The target is a bacterial four-helix bundle protein, or possibly one domain of it. Its binding site is a largely helical surface, with aromatic and aliphatic side chains flanked by charged residues.

Target sequence: MKYEQLEVWQRSFSLSVRIYRLFSESRDFGFKDQICRSGLSVPSNIAEGMERESDREKARFLSIAKGSIGELKTQIMIAEEIQYISSNESSVLASECEQISKMLGSFIKTLRKKY

Starting minibinder: SDDFLELVEGNPELKFLFGWLFEQLGGNEELQRELLDIYSDFRERNPDISDDEILKAAFAFLVLYHAARNVRGIKDPKEAFRRAARKFRERYLQ

Structure prediction before any mutation:
């Protein structure tokens, strides 16, 4: 299956774009670079993992993606705390991170059962 | 191209994204030119495309480049770019 047909990839891609748009005009270049890189890392690792043939390799890259979504969620919480984003925006983004994390966890569990 | 410069000037999101991507290419003018060629080809194939769809396509290229550089671990930016460009053309310019 092409990874762009996976719901988890589509949602992580859309989330990454949304983070980028949210911070596109920020003048805190250091924070902007870090949070956008974390967002980008999620769909990138899903894409690379799904190009692998072995379920063990797929699970490895999806685990890295899961780590990246956790890092992104933390950065969103920091962005709220330093008032770069509102509580409403933070809540929506953090909820999406949690849902993507659960989808990745479920997928990894399925792949690991097979080896 | 003149179309790219005009679009980027009027779209701060695209300006930032291409600026960020050019920075990842390490100021390599050859690769920056090749990226603009890919953009030209994409616009030619999608003449009615919205700015939002262009942003998403540019971001898709960035995902492919990041995967090559930072996930697959290709150390040479030129090699990573060429892989991303090939995969982008196969996916979006078929």
């Amino acid at each position: 299956m092409k990874y762009e047909q996976l719901e988890v990839w589509q949602r992580s891609f859309s989330l990454s774009v949304r983070i980028y748009r949210l911070f596109s005009e920020s003048r805190d270049f250091g924070f902007k670079d870090q949070i956008c890189r974390s967002g980008l890392s999620v769909p990138s690792n899903i894409a690379e993992g799904m190009e692998r043939e072995s379920d063990r390799e797929k699970a490895r890259f999806l685990s890295i993606a899961k780590g990246s979504i956790g890092e992104l969620k933390t950065q969103i919480m920091i962005a709220e705390e330093i008032q770069y984003i509102s509580s409403n925006e933070s809540s929506v983004l953090a909820s999406e991170c949690e849902q993507i994390s659960k989808m990745l966890g479920s997928f990894i569990k399925t792949l690991r059962k097979k080896y | 191209s003149d179309d790219f410069l005009e679009l980027v000037e009027g779209n701060p999101e695209l300006k930032f994204l291409f600026g960020w991507l050019f920075e990842q290419l390490g100021g390599n003018e050859e690769l920056q030119r090749e990226l603009l060629d890919i953009y030209s080809d994409f616009r030619e194939r999608n003449p009615d495309i919205s700015d939002d769809e262009i942003l998403k396509a540019a971001f898709a290229f960035l995902v492919l480049y990041h995967a090559a550089r930072n996930v697959r671990g290709i150390k040479d930016p030129k090699e990573a770019f060429r892989r991303a460009a090939r995969k982008f053309r196969e996916r979006y310019l078929q």

All structures and effects described here come from computation, and none from experiment. Each candidate makes one replacement in the binder and is compared with the parent sequence, the best design up to that point.

## Candidate 1: p.Val63Trp

Where p.Val63Trp is made, predicted affinity falls sharply. Binder Val63, in helix 4, rests against target Phe13, Leu40 and Pro43 and has a backbone hydrogen bond with Ser44. Tryptophan yields no reliable model of the complex, possibly because its indole is too large for this space. Valine is retained.

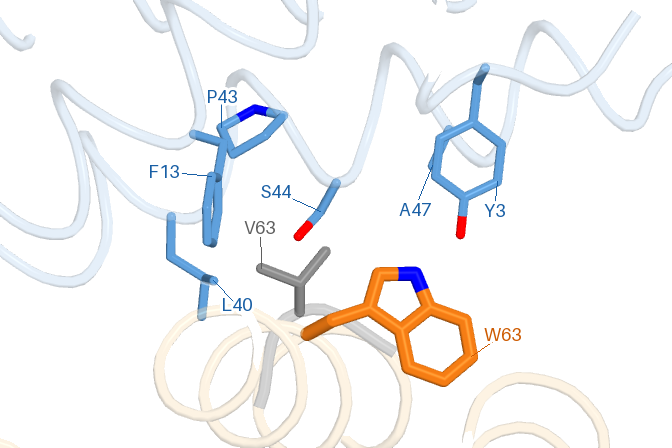
The p.Val63Trp site, with the old side chain in gray, the new one in orange and target residues, including Phe13, Leu40 and Pro43, in blue. These views use one predicted model apiece and draw its polar contacts as dashes; the text counts only contacts that most of the models share.

## Candidate 2: p.Glu13Arg

For p.Glu13Arg, computed affinity is lower than that of the parent sequence. Binder Glu13, in helix 2, forms a salt bridge with target Arg21 and a backbone hydrogen bond with Tyr20. Arginine loses both and probably repels Arg21, while binder Trp20 and Gln24 lose contact with target Arg37. Glutamate stays.

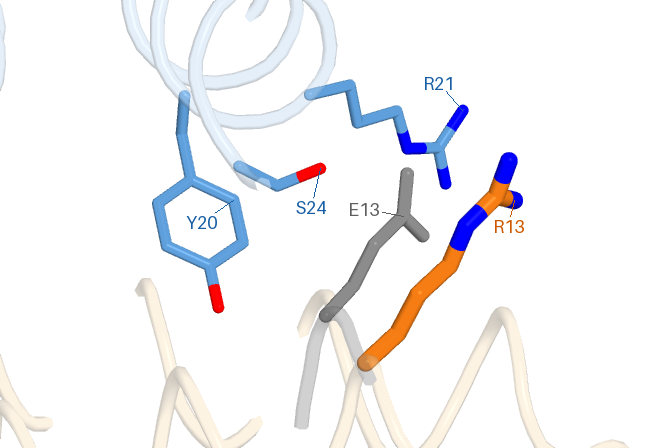
Replacement p.Glu13Arg beside target Tyr20, Arg21 and Ser24.

## Candidate 3: p.Phe16Asn

The p.Phe16Asn variant is assessed here, and its modelled binding is stronger than that of the parent sequence. Binder Phe16, in helix 2, lies against target Tyr20 and Lys32. Asparagine instead hydrogen-bonds to target Glu25 and has a backbone hydrogen bond with Tyr20. A polar group seems to suit this charged edge, although binder Glu13 loses its bond to target Tyr20, and binder Trp20 its contact with target Arg37. The replacement is carried forward.

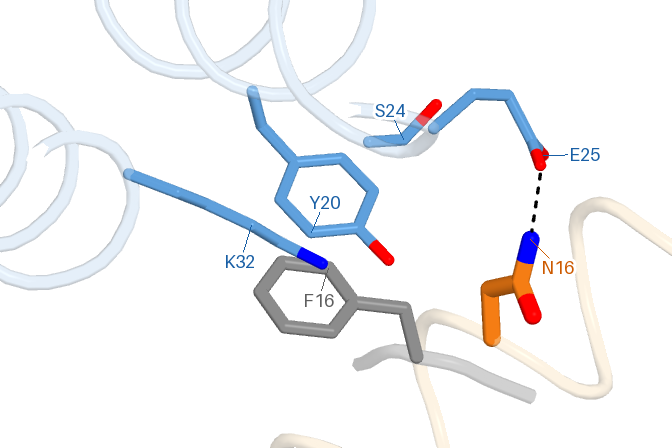
Replacement p.Phe16Asn with target Tyr20, Glu25 and Lys32.

## Candidate 4: p.Leu17Met

In the model, p.Leu17Met appears to impair binding severely. Binder Leu17, in helix 2, both packs against target Tyr20 and shares a backbone hydrogen bond with it. Methionine keeps only the packing, suggesting that branched leucine better supports the geometry of that bond. Leucine is retained.

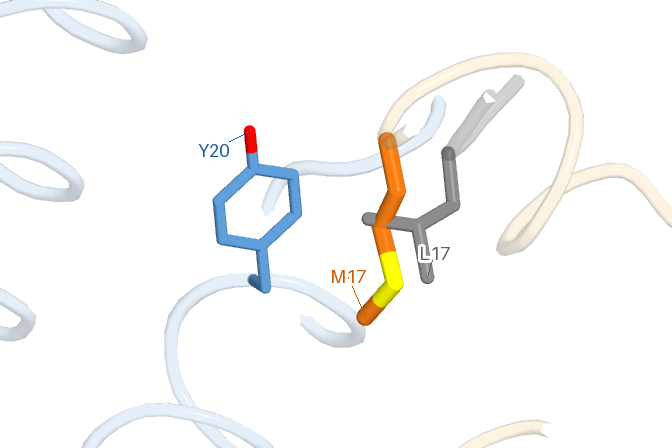
Replacement p.Leu17Met next to target Tyr20.

## Candidate 5: p.Pro12Lys

Adding p.Pro12Lys is expected to leave binding about the same. Binder Pro12, in helix 2, has no persistent target contact. Lysine forms a salt bridge with target Glu25, and binder Val63 gains packing against target Ser44. The new ion pair may only repay the cost of displacing water, and proline stays.

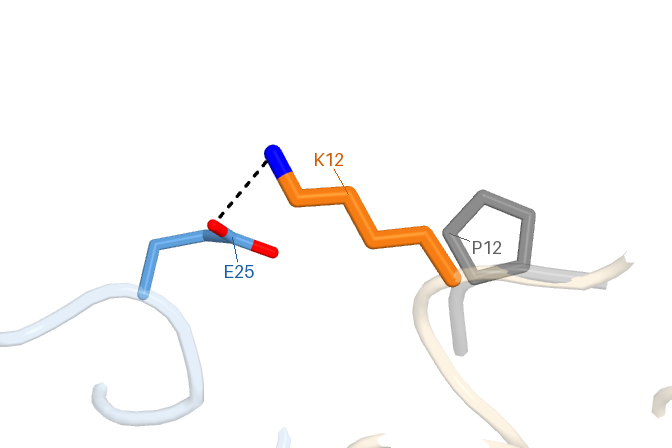
Replacement p.Pro12Lys near target Glu25.

## Candidate 6: p.Leu64Gln

Where p.Leu64Gln is made, predicted affinity is preserved. Binder Leu64, in helix 4, only grazes target Tyr3, whereas glutamine hydrogen-bonds to it. This contact may be too peripheral to matter, and the parent sequence is unchanged.

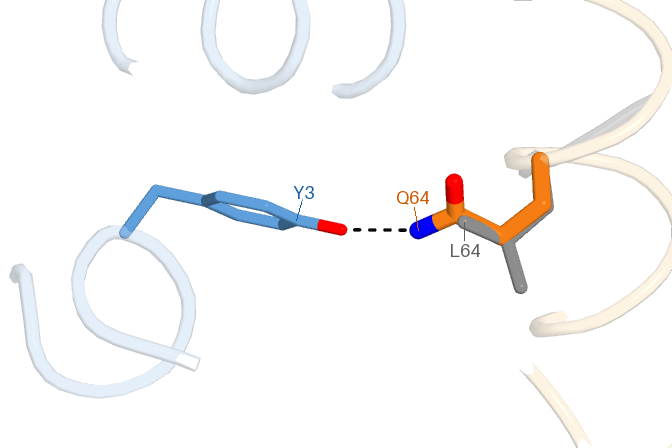
Replacement p.Leu64Gln beside target Tyr3.

## Candidate 7: p.Glu13Lys

Variant p.Glu13Lys has lower computed affinity than the parent sequence. Binder Glu13 packs and pairs with target Arg21, whereas lysine merely brushes target Tyr20. Both positive replacements remove the salt bridge, which points to a preference for negative charge here. Glutamate is kept.

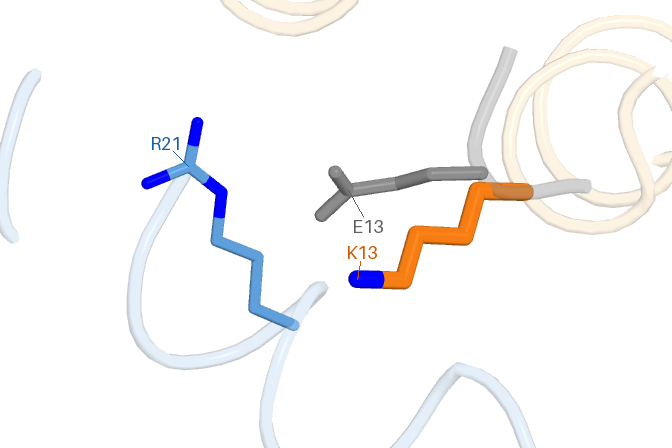
Replacement p.Glu13Lys with target Arg21.

## Candidate 8: p.Asn16Asp

Binding of the p.Asn16Asp variant is modelled as on par with that of the parent sequence. Aspartate still hydrogen-bonds to target Tyr20, but exchanges asparagine's bond to target Glu25 for a salt bridge with Lys32. The two polar arrangements seem roughly equivalent, and asparagine remains.

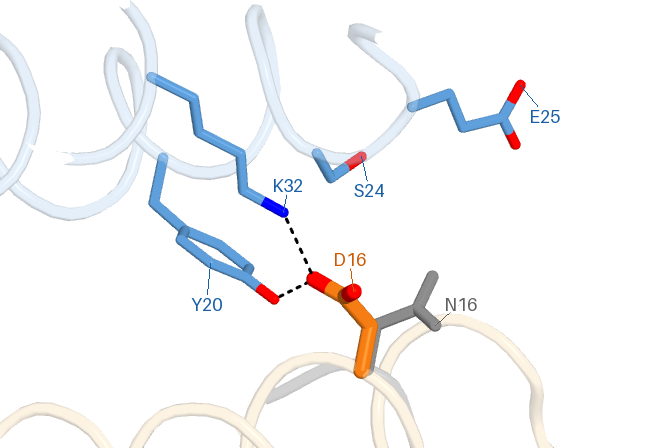
Replacement p.Asn16Asp among target Tyr20, Glu25 and Lys32.

## Candidate 9: p.Trp20His

Replacement p.Trp20His appears to weaken predicted binding greatly. Binder Trp20, in helix 2, spans target Tyr20, Cys36 and Leu40. Histidine packs against and hydrogen-bonds to Tyr20 alone. Binder Asn16 and Leu17 also lose their backbone bonds with that tyrosine, and binder Gln24 its bond to target Arg37. The smaller, more polar ring probably cannot cover this hydrophobic patch, and tryptophan stays.

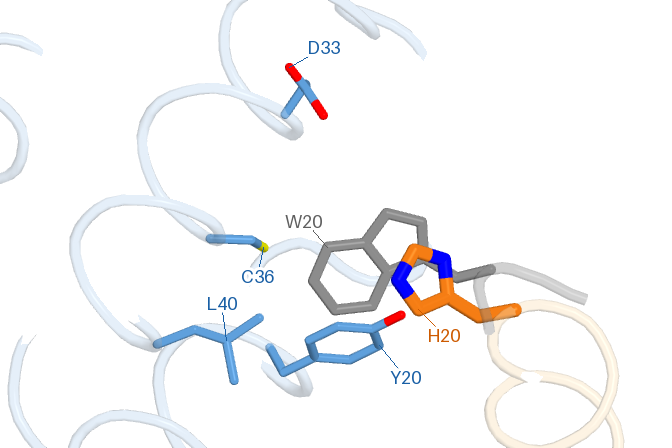
Replacement p.Trp20His with target Tyr20, Asp33, Cys36 and Leu40.

## Candidate 10: p.Asp52Glu

Adding p.Asp52Glu is expected to make binding tighter. Either acid at this helix 4 position forms a salt bridge with target Arg21, and with glutamate, binder Val63 gains packing against target Ser44. The extra methylene may allow better ion-pair geometry, though the contacts do not establish this. The replacement joins p.Phe16Asn in the parent sequence.

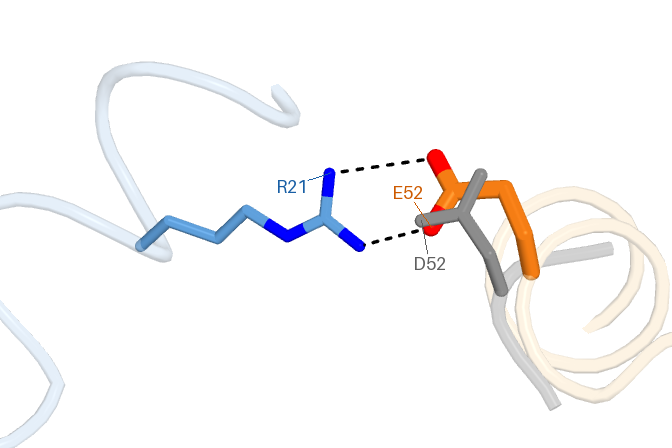
Replacement p.Asp52Glu beside target Arg21.

## Candidate 11: p.Leu17Met

Where p.Leu17Met is made in the updated parent sequence, predicted affinity drops steeply. Methionine again touches target Tyr20 without leucine's backbone hydrogen bond. Binder Glu13 gains packing against target Arg21, but binder Trp20, Leu55 and Lys56 lose contacts with target Asp33, Arg21 and Phe13, respectively. Leucine's shape seems to matter in both backgrounds, and it is retained.

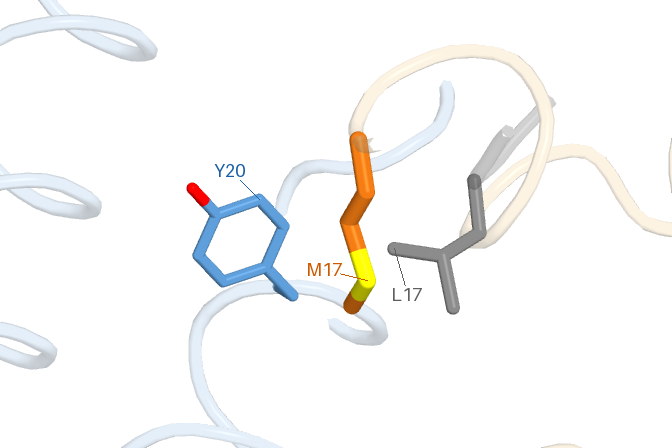
Replacement p.Leu17Met with target Tyr20.

## Candidate 12: p.Val63Leu

For p.Val63Leu, computed affinity is far below that of the parent sequence. Leucine still meets target Phe13 and Pro43, but loses valine's packing and backbone hydrogen bond with Ser44. Binder His66 and Lys56 also stop packing against target Ser44 and Phe13, respectively. One extra carbon may be enough to displace helix 4, and valine stays.

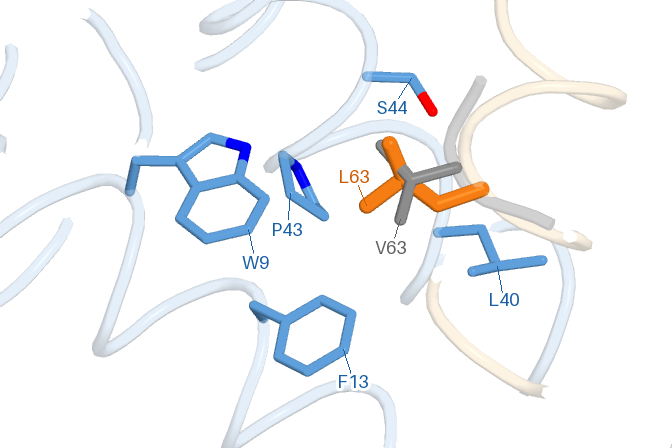
Replacement p.Val63Leu among target Phe13, Leu40, Pro43 and Ser44.

## Candidate 13: p.Phe59Asn

The p.Phe59Asn variant is assessed next, and its modelled binding is much weaker than that of the parent sequence. Binder Phe59, in helix 4, sits among target Phe13, Val17, Tyr20 and Leu40. With asparagine, the binder cannot be placed with confidence. A small amide presumably leaves this nonpolar surface unfilled, and phenylalanine is kept.

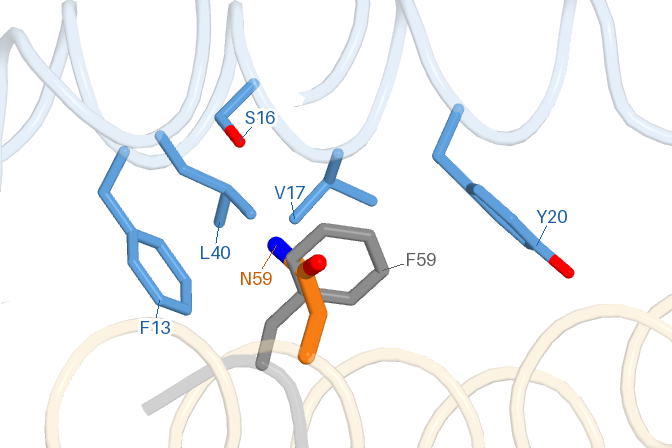
Replacement p.Phe59Asn with target Phe13, Val17, Tyr20 and Leu40.

## Candidate 14: p.Val63His

In the model, p.Val63His appears to impair binding. Histidine keeps valine's contact with target Phe13 and its backbone bond with Ser44, reaches target Trp9 and adds a hydrogen bond to Ser44. However, it no longer packs against target Pro43 or Ser44, and binder Lys56, His66 and Arg91 each lose some packing. The new contacts may partly offset the cost of a larger side chain, but valine remains.

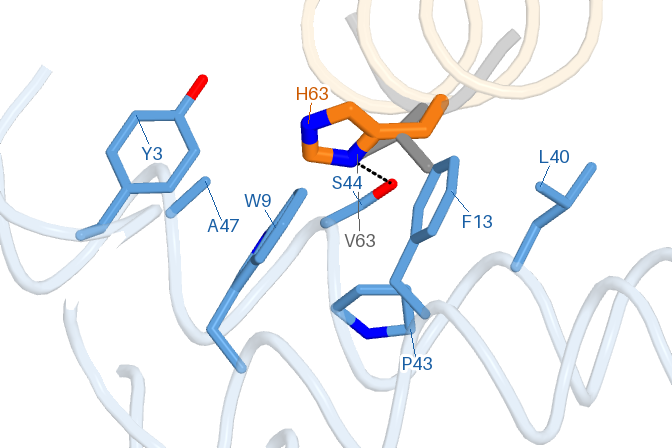
Replacement p.Val63His near target Trp9, Phe13, Pro43 and Ser44.

## Candidate 15: p.Leu55Phe

Adding p.Leu55Phe is predicted to tighten binding. Binder Leu55, in helix 4, contacts only target Arg21, whereas phenylalanine also covers Val17 and Tyr20. Elsewhere, binder Arg83 gains a salt bridge with target Glu51. These gains apparently outweigh the loss of hydrogen bonds from binder Asn16 and Trp20 to target Tyr20 and Asp33, and of packing between binder Lys56 and target Phe13. The replacement is carried forward.

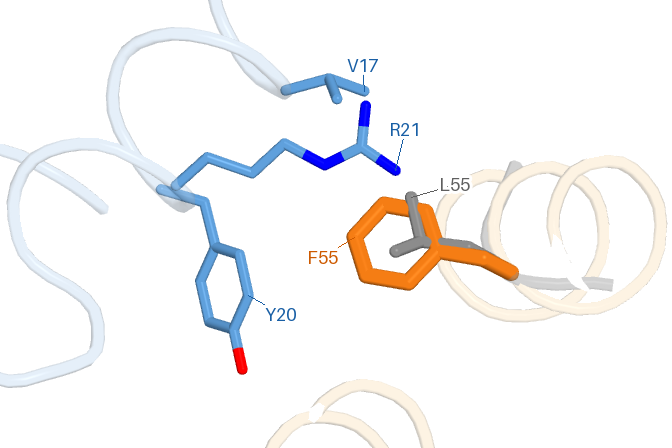
Replacement p.Leu55Phe with target Val17, Tyr20 and Arg21.

## Candidate 16: p.Ala60Ser

Where p.Ala60Ser is made, computed affinity is essentially unchanged. Alanine and serine at this helix 4 position both rest against target Phe13, suggesting that the added hydroxyl fits but contributes little. Alanine is retained.

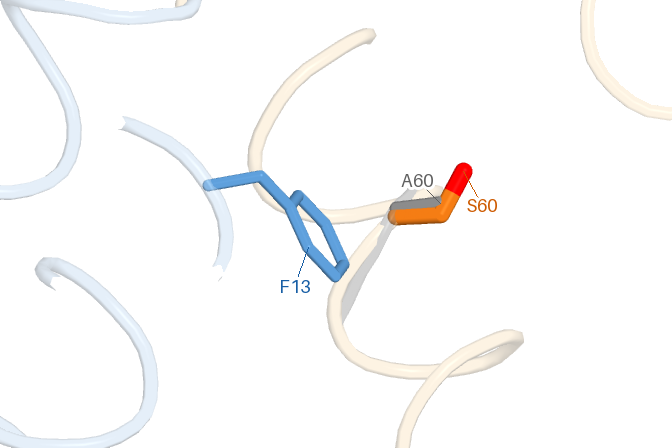
Replacement p.Ala60Ser beside target Phe13.

## Resulting design

The best design carries p.Phe16Asn/p.Asp52Glu/p.Leu55Phe. It is predicted to bind far better than the starting minibinder, with a confidently modelled interface.

Final sequence: SDDFLELVEGNPELKNLFGWLFEQLGGNEELQRELLDIYSDFRERNPDISDEEIFKAAFAFLVLYHAARNVRGIKDPKEAFRRAARKFRERYLQ

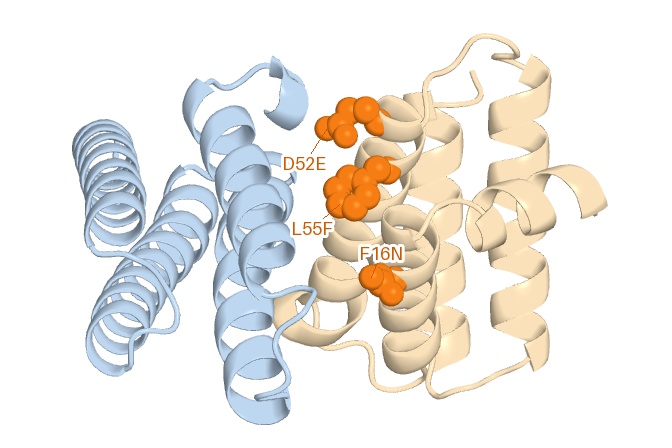
The final complex, with the target in pale blue, the binder in pale orange and side chains that differ from the start as orange spheres.

## What the predictions favor

The predictions favor a hydrophobic center in which binder Leu17, Trp20, Phe55 and Phe59 surround target Tyr20 and together extend to Phe13, Val17, Cys36 and Leu40. Beside it, compact binder Val63 suits the surface around target Pro43 and Ser44. Glutamates at binder positions 13 and 52 complement target Arg21, and binder position 16 suits a small polar residue, either asparagine or aspartate. Binder His66 and Val71 and the salt bridges to target Glu4, Glu48 and Glu51 extend the modelled interface, but their contributions are untested.

The changes to avoid in the binder are positive charge at 13, methionine at 17, smaller polar residues at 20 or 59, and anything bulkier than valine at 63. New polar contacts from positions 12 and 64, or serine at 60, bring no clear predicted gain.